Mutations at the interface of a minibinder with a bacterial Holliday junction resolvase

The binder covers a largely helical surface of a bacterial Holliday junction resolvase, an enzyme that cuts four-way DNA junctions. Small alanine and glycine residues lie among larger hydrophobic side chains on this surface, with loops alongside. The starting design is a 63-residue minibinder that meets it with three helices.

Target sequence: MTDLNPVSFFVPGEPQGKGRPRVGSVAGQARMFTPAKTLAYEGVIAFAAQQAMDGRALITGPVLLEMNMLHPIRDSWSKKKKAGALAGEIAPTIKCDADNCLKAVCDALNNIVWKDDVQVVNVSLSKRFAATPGVRVRIVPLTMLPA

Starting design: QEIEINLDDSDEEITAKILEALESEEDSDEKLIDLALQLKEKGKAKIFARRFINLLKEEGELQ

Here is the predicted structure of the unmutated complex.
Amino acid sequence: MTDLNPVSFFVPGEPQGKGRPRVGSVAGQARMFTPAKTLAYEGVIAFAAQQAMDGRALITGPVLLEMNMLHPIRDSWSKKKKAGALAGEIAPTIKCDADNCLKAVCDALNNIVWKDDVQVVNVSLSKRFAATPGVRVRIVPLTMLPA
Amino acid sequence: QEIEINLDDSDEEITAKILEALESEEDSDEKLIDLALQLKEKGKAKIFARRFINLLKEEGELQ
Repeated sequence: MTDLNPVSFFVPGEPQGKGRPRVGSVAGQARMFTPAKTLAYEGVIAFAAQQAMDGRALITGPVLLEMNMLHPIRDSWSKKKKAGALAGEIAPTIKCDADNCLKAVCDALNNIVWKDDVQVVNVSLSKRFAATPGVRVRIVPLTMLPA
Repeated sequence: QEIEINLDDSDEEITAKILEALESEEDSDEKLIDLALQLKEKGKAKIFARRFINLLKEEGELQ
């Protein structure tokens, strides 16, 4: 039975993306290393997604992926700046880059929500400040046919 | 300082402990590895533990 209901979940913690690979040496050869923090963050995403799927079958058709990156308000800011940030009048032009966060989410959701992130045919992505930092994710199954 | 996974921890409590380790300024990698091994041993948050441990083995960070 095909379930067309959206799947929604919240990834707690300050938004993160894939970290810069580190260059190291093993047996005299240069190697690229992915930081453990990047791997752990993808695991947190996968854990939240699995809870939201609650045993539901993988989505097999095209989807819309909606993401809202919610950056923390800084304690050092003036009351006016904090209020403006919460009102959406000040935007987070800071790390993490939106495309890096998108990559982390898409990689984390393979075999959890969908088989392959090639199923994502539309993306809506925003960055804003919020009182509770995190990433709000919503996946909407679409009715068009896959190629 | 050791972060302990208890058998009666909820999914929310487990997530909070992972984030505590993730956001640690020092020894975050060691704390995350320890938490993943505890979760695997105790049969908790299996998707996080399995993914994290497997990726570390592929990267050569864990045996």

All structures and binding effects described here are computed, and none is measured. Each trial mutates the best design so far, called the reference, and is compared with it.

Trial 1. Grafting T15I+E23Q+L32I+I47F onto the starting design greatly improves its predicted grip on the target. Binder position 15 moves from target Pro12 to Val44 and Phe47, and the binder's new Phe47 lies against target Phe47 and Gln50. Binder Ile32 adds target Ala36, while Gln23 makes no lasting contact. Better hydrophobic cover of the target helix may explain the gain, though no single mutation can be credited. All four are carried forward in the new reference.

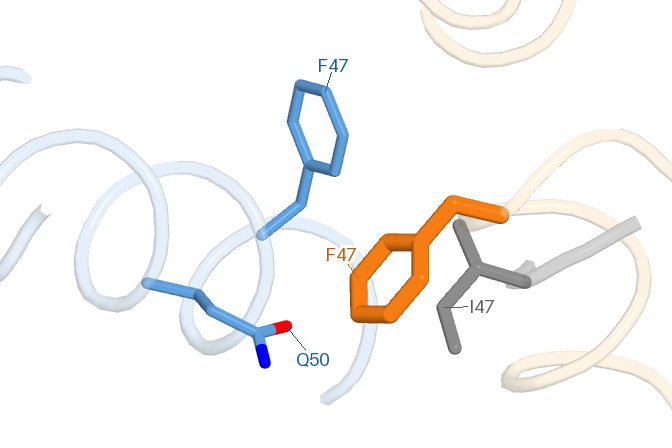
I47F beside target Phe47 and Gln50, with the old binder laid onto the new pose, the old side chain gray, the new one orange and target residues blue. Throughout, dashed lines are the polar contacts of just the one model drawn; the text counts only contacts that most of the models share.

Trial 2. The L19F+F52L+L55F+E61D variant is predicted to bind far less tightly than the reference. In the reference, binder Leu19 rests on target Pro12, Gly13 and Val44, and binder Phe52 and Leu55 cover target Ala40 and Leu39. Binder Glu61 forms a salt bridge with target Arg22. The variant has no reliable pose; resized hydrophobic residues and a shorter acid could each contribute.

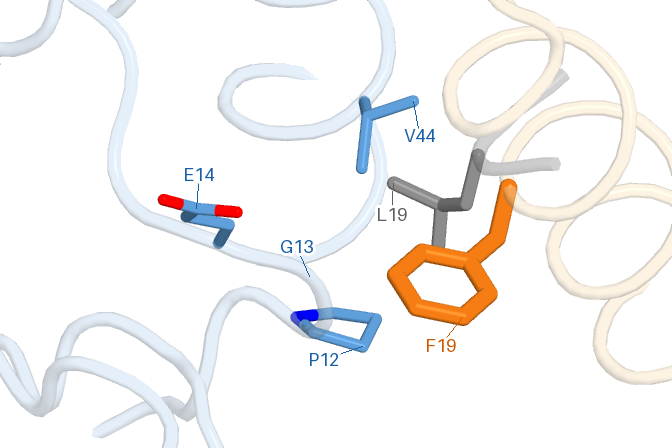
L19F with target Pro12, Gly13, Glu14 and Val44.

Trial 3. L22E+R51K+E59M+E61F gives what is expected to be a much worse binder. It puts a charge where binder Leu22 lies against target Lys37 and Tyr41, and removes the acid that pairs with target Arg22. Either could be costly, but the variant cannot be placed with confidence, so its contacts are unknown.

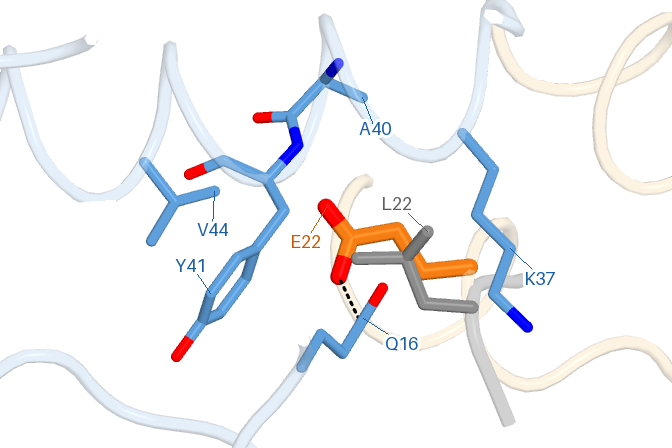
L22E with target Gln16, Lys37, Ala40 and Tyr41.

Trial 4. The binder is altered by L55F, and its modelled grip loosens. Binder Phe55 keeps the leucine's contact with target Leu39 and adds Ala36, but the pose shifts. Binder Asp29 loses its hydrogen bond to the target Ala36 backbone, and binder Phe48 leaves target Gly43. The ring appears too bulky to fit without disturbing other contacts.

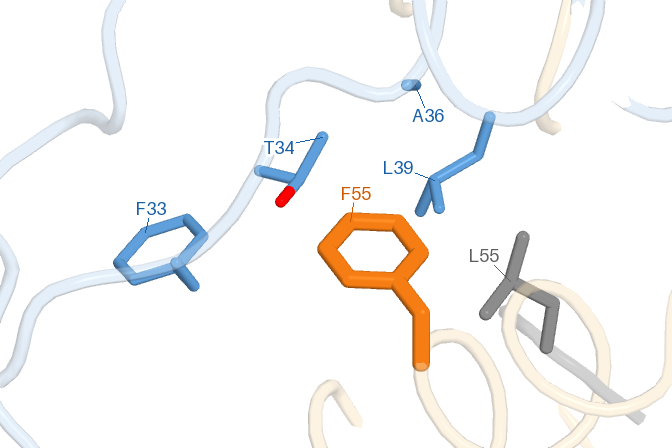
L55F near target Ala36 and Leu39, with the old binder laid onto the new pose.

Trial 5. Engagement of the target by the G60F variant is predicted to wane. Gly60, in a binder loop, has no stable contact, whereas phenylalanine reaches target Phe33 and Ala36. Binder Phe48 meanwhile loses target Gly43. The added contact may not repay that loss, or the loss of glycine's backbone freedom.

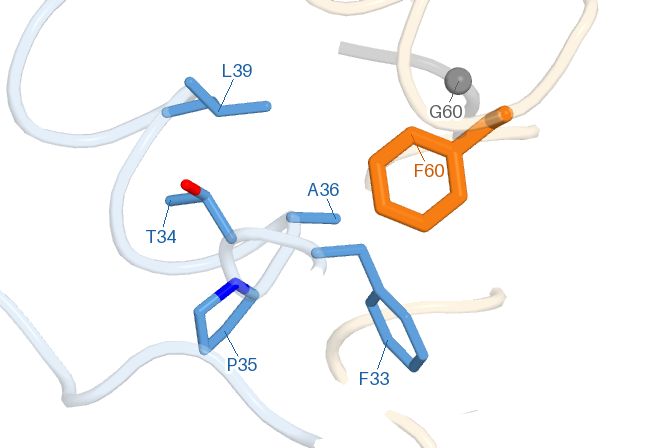
G60F with target Phe33, Thr34, Pro35 and Ala36.

Trial 6. Introducing L22W+I32E+E59T+E61K into the reference greatly loosens its computed grip. No dependable pose emerges. Plausible causes include a large ring at binder position 22, a charge where binder Ile32 covers target Ala36 and Ala40, and a lysine that could repel target Arg22.

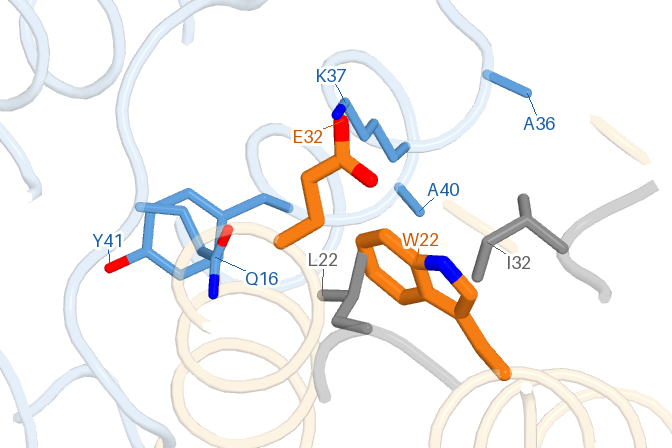
L22W+I32E laid onto the earlier pose, near target Ala36, Lys37, Ala40 and Tyr41.

Trial 7. The S28D+F48P+E61I+L62I variant is modelled as binding much less tightly than the reference. Binder Phe48 ordinarily lies across target Gly43, Val44 and Phe47. Proline removes that ring and probably distorts helix 3, while Ile61 cannot form the salt bridge. The variant's placement is too uncertain to tell these effects apart.

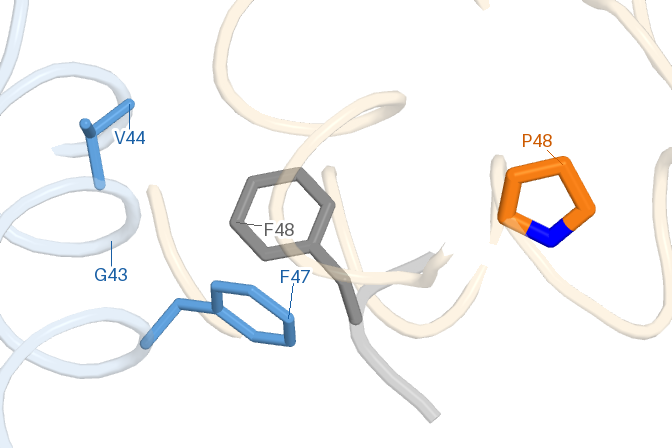
F48P laid onto the earlier pose, beside target Gly43, Val44 and Phe47.

Trial 8. D11I+L22H+D29K+E59A yields a far worse predicted binder. In the reference, binder Asp29 hydrogen-bonds to the backbone of target Ala36 and Lys37, at the start of a helix, where exposed amide groups generally favor an acid. Lysine cannot accept such bonds, and histidine makes binder position 22 more polar. Without a trustworthy pose, both explanations remain tentative.

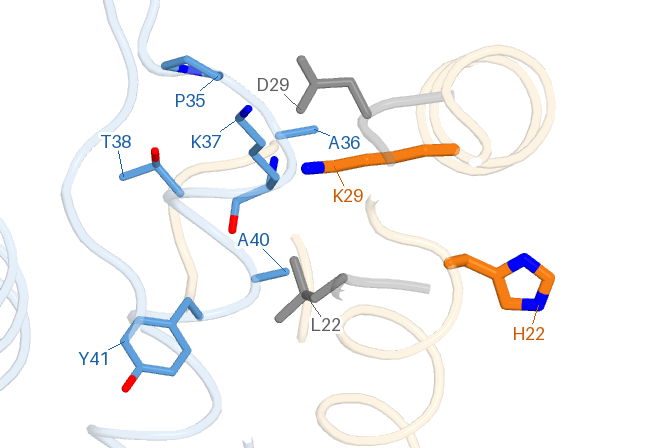
L22H+D29K laid onto the earlier pose, near target Ala36, Lys37 and Tyr41.

Trial 9. The binder is altered by D29F+I33F+E59Q+G60F, which sharply loosens its predicted grip. The pose changes: binder positions 29 and 33 leave target Ala36, the first for a patch including Tyr41 and Val44, the second for Phe47 and Ala48. Binder Gln59 and Phe60 both meet target Val23. The new aromatic contacts apparently do not make up for the original arrangement and its Asp29 hydrogen bonds.

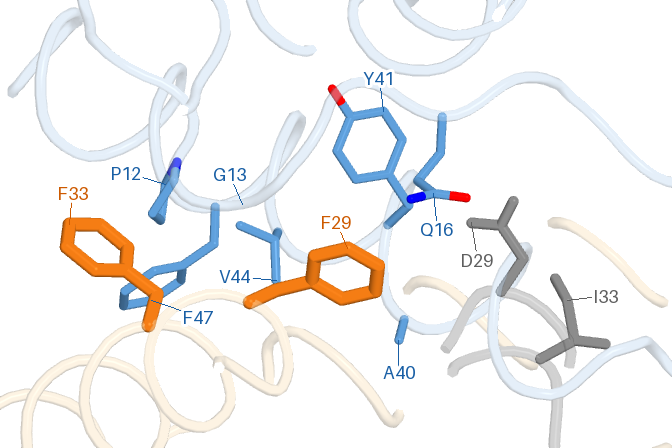
D29F+I33F near target Tyr41, Val44 and Phe47, with the old binder laid onto the new pose.

Trial 10. Engagement of the target by the L39A variant is predicted to intensify greatly. Binder position 39, in helix 2, has no steady contact with the target as either residue. Elsewhere, binder Leu22 gains target Ala40 and a backbone hydrogen bond to Lys37, and binder Phe47 gains target Ala46, while some contacts with target Ala36 and Leu39 disappear. The smaller side chain may let the binder's helices settle differently, but the contacts do not establish the cause. This variant becomes the reference.

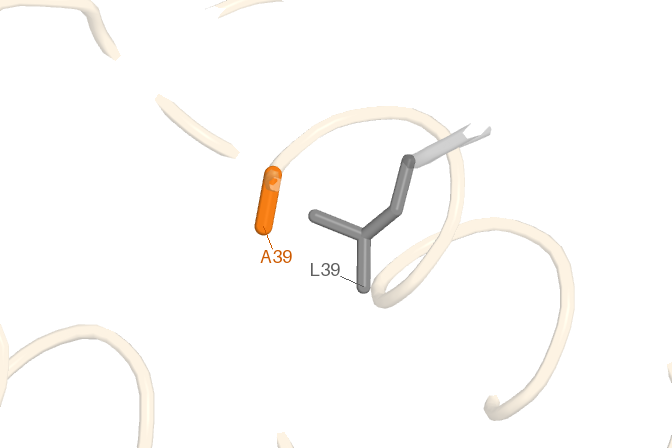
L39A, with no target residue close enough to be drawn.

Trial 11. Adding D11M+S28E+F47M+E59A to the reference greatly weakens its modelled grip. Before the change, binder Phe47 sits among target Ala46, Phe47, Gln50 and Ile112, and binder Glu59 touches target Phe33 and hydrogen-bonds to the Thr34 backbone. Losing the ring and the acid could undermine both ends of the interface, although no reliable pose is available to show it.

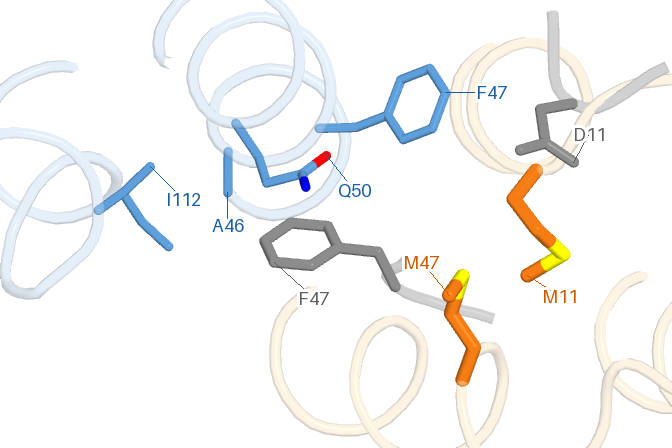
D11M+F47M laid onto the earlier pose, with target Ala46, Phe47, Gln50 and Ile112.

Trial 12. The D27Y+S28D+I33K+E61I variant is expected to bind far less tightly than the reference. Binder Tyr27 gains a backbone hydrogen bond to target Lys37, and binder Lys33 still touches target Ala36. However, binder position 61 trades its salt bridge for contact with target Phe33, and binder Leu22 loses target Gln16 and its own hydrogen bond to Lys37. These losses seem to outweigh the gains.

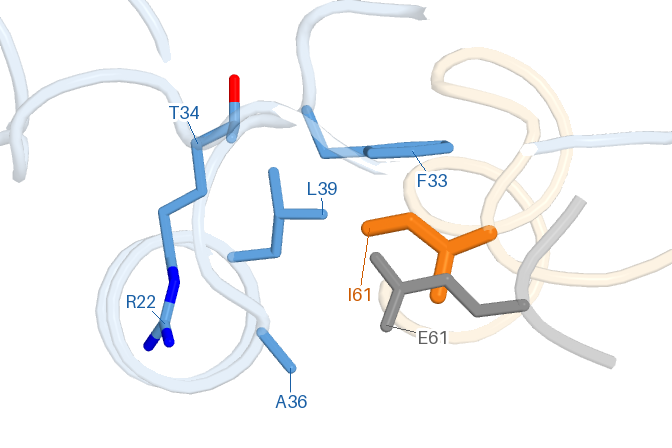
E61I with target Arg22, Phe33 and Thr34.

Trial 13. E4F+L7K+I15K+F48P is computed to make a much worse binder. Binder positions 4 and 7 have no lasting target contact in the reference, but Ile15 covers target Val44 and Phe47, an unpromising site for a charge. Proline again replaces Phe48 within helix 3. Both are plausible causes, and the variant's pose is unresolved.

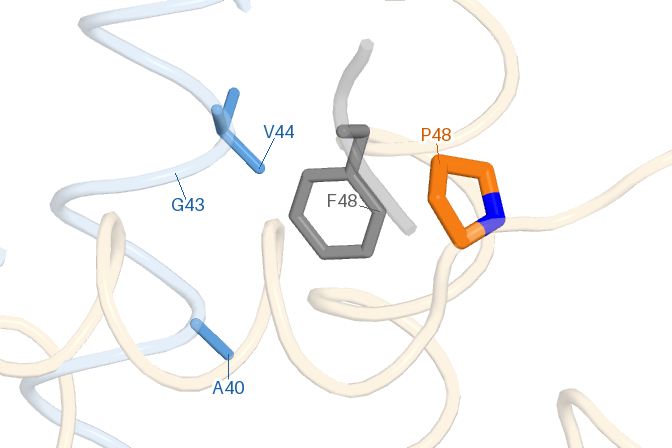
F48P laid onto the earlier pose, beside target Ala40, Gly43 and Val44.

Trial 14. The binder is altered by F48L, and its predicted grip becomes far looser. Leucine still reaches target Gly43 but no longer Ala40, and binder Leu22 and Phe52 also lose contacts. Because leucine is hydrophobic and suits a helix, the result suggests that this low-lying stretch of the target needs the reach and flat face of the ring.

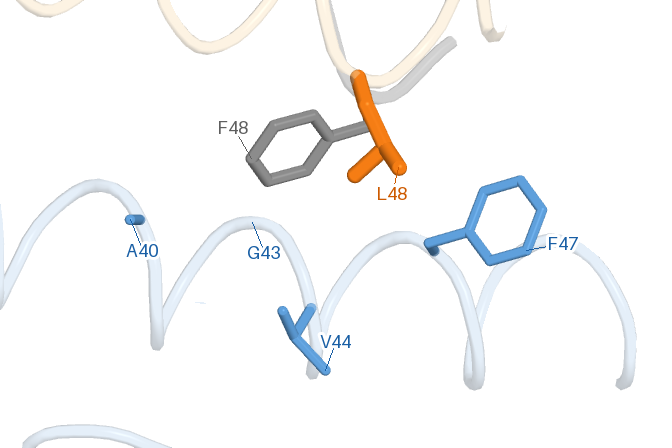
F48L with target Ala40, Gly43, Val44 and Phe47.

Trial 15. Predicted engagement of the target by the D8G variant stays about the same. Neither residue at this binder loop position holds a target contact. A salt bridge appears between binder Asp29 and target Arg22 without evident benefit, and the mutation is not carried forward.

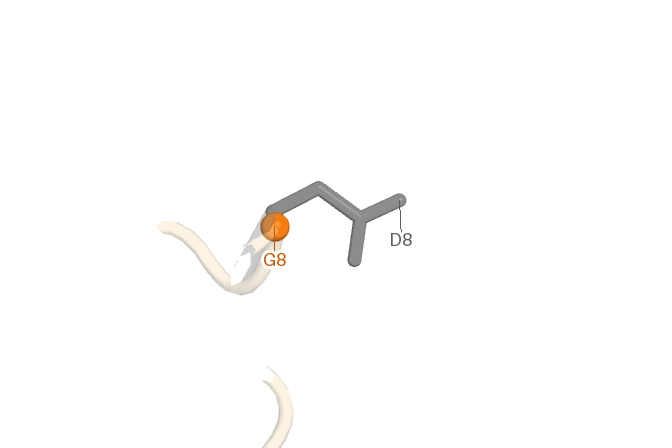
D8G, with no target residue near enough to be drawn.

Trial 16. Grafting L55F onto the reference, which now carries L39A, loosens its computed grip. Binder position 55 leaves target Leu39 for Pro21, Val23 and Met32 in a different pose. As in trial 4, the ring comes with a displaced binder, suggesting that leucine fits this site better in both backgrounds.

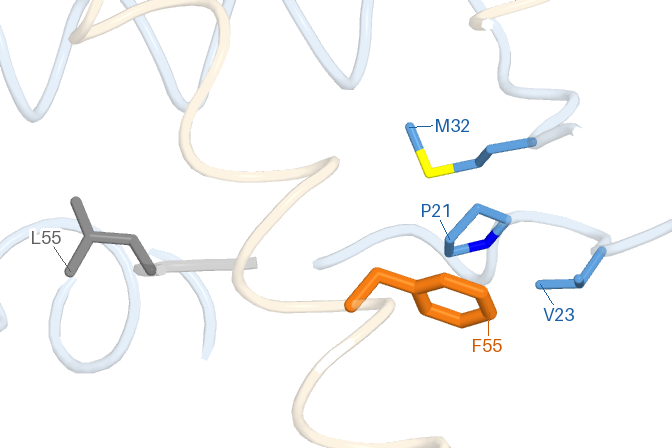
L55F near target Pro21, Val23 and Met32, with the old binder laid onto the new pose.

Trial 17. The E61L variant is predicted to bind far less tightly than the reference. Leucine cannot form the salt bridge with target Arg22, and the binder no longer has a well-defined placement. This trial isolates position 61 and suggests that the charge pair is an anchor, in keeping with every earlier variant that replaces Glu61.

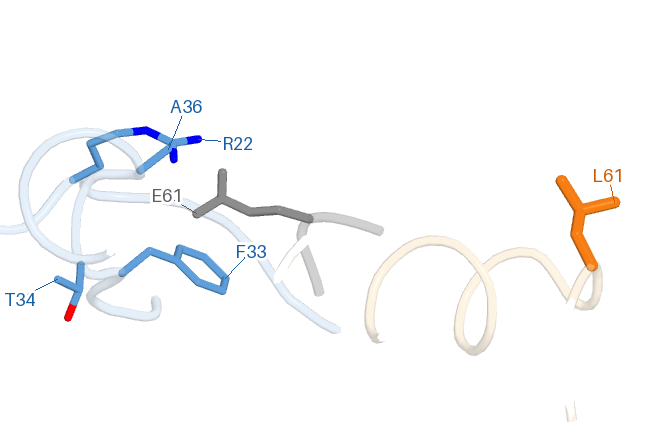
E61L laid onto the earlier pose, near target Arg22 and Phe33.

Trial 18. E12P+L22M+D29E+F47Y produces a much worse binder in the prediction. The changes at binder positions 22, 29 and 47 are chemically mild, but each reshapes a side chain that contacts the target, and Pro12 may disturb helix 1. The pose is too uncertain to assign a cause.

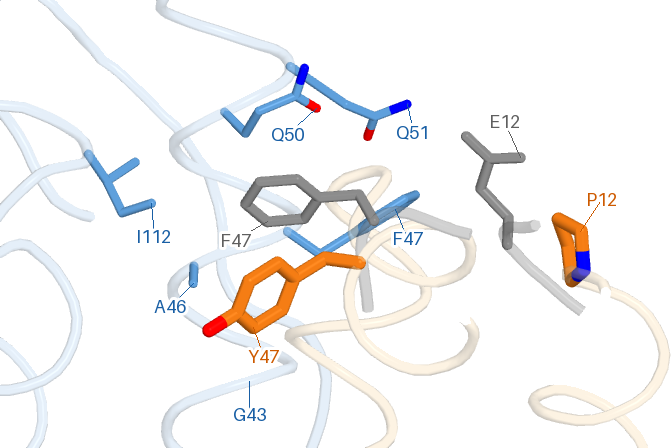
E12P+F47Y laid onto the earlier pose, with target Ala46, Phe47, Gln50 and Gln51.

Trial 19. The binder is altered by L22Q, and its expected grip is greatly loosened. Glutamine hydrogen-bonds to target Gln16 and the Lys37 backbone, but gives up the leucine's packing against Ala40 and Tyr41. Binder Leu19, Phe48 and Phe52 also lose contacts. New polar bonds appear to be a poor exchange for hydrophobic burial here.

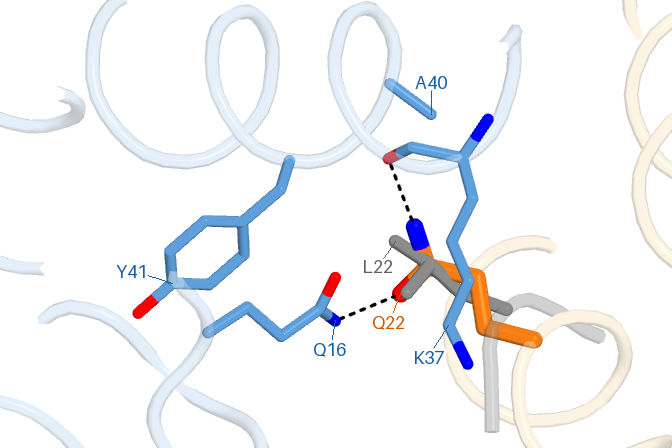
L22Q with target Gln16, Lys37, Ala40 and Tyr41.

The best design overall is that of trial 10, which carries T15I+E23Q+L32I+L39A+I47F. It is predicted to bind far better than the starting design, and its interface is modelled with confidence.

Final design: QEIEINLDDSDEEIIAKILEALQSEEDSDEKIIDLALQAKEKGKAKFFARRFINLLKEEGELQ

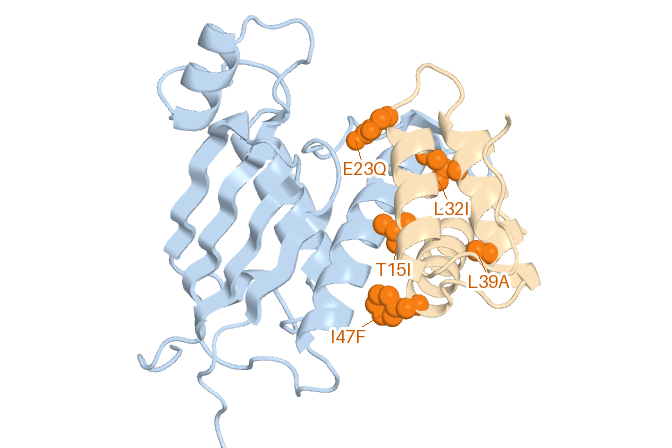
The final complex, with the target pale blue, the binder pale orange and the side chains that differ from the start as orange spheres.

The predictions favor a binder that covers the target helix from Ala36 to Gln50 with closely fitted hydrophobic side chains. Single mutations give the clearest support for three binder residues: leucine at 22 against target Ala40 and Tyr41, phenylalanine at 48 over target Ala40 and Gly43, and leucine at 55 on target Leu39. Binder Ile15, Ile32 and Phe47 extend this cover, although their benefit is seen only as a group that includes Gln23. Binder Leu19 and Phe52 add to the same face. Away from the target, alanine is favored over leucine at binder position 39, apparently through an indirect effect.

At the edge of this patch, the predictions favor acidic binder residues. Glu61, paired with target Arg22, has the strongest support. Binder Asp29 and Glu59 hydrogen-bond to the target backbone at Lys37 and Thr34, respectively, but neither is tested alone.

The binder changes to avoid are a polar residue at 22, loss of the ring at 48, phenylalanine at 55 or 60, and removal of the acid at 61. Prolines in helices and charges at hydrophobic contacts also look unfavorable, though they occur only in combinations. An added contact or hydrogen bond does not by itself improve predicted binding, particularly when it displaces existing packing on the target helix.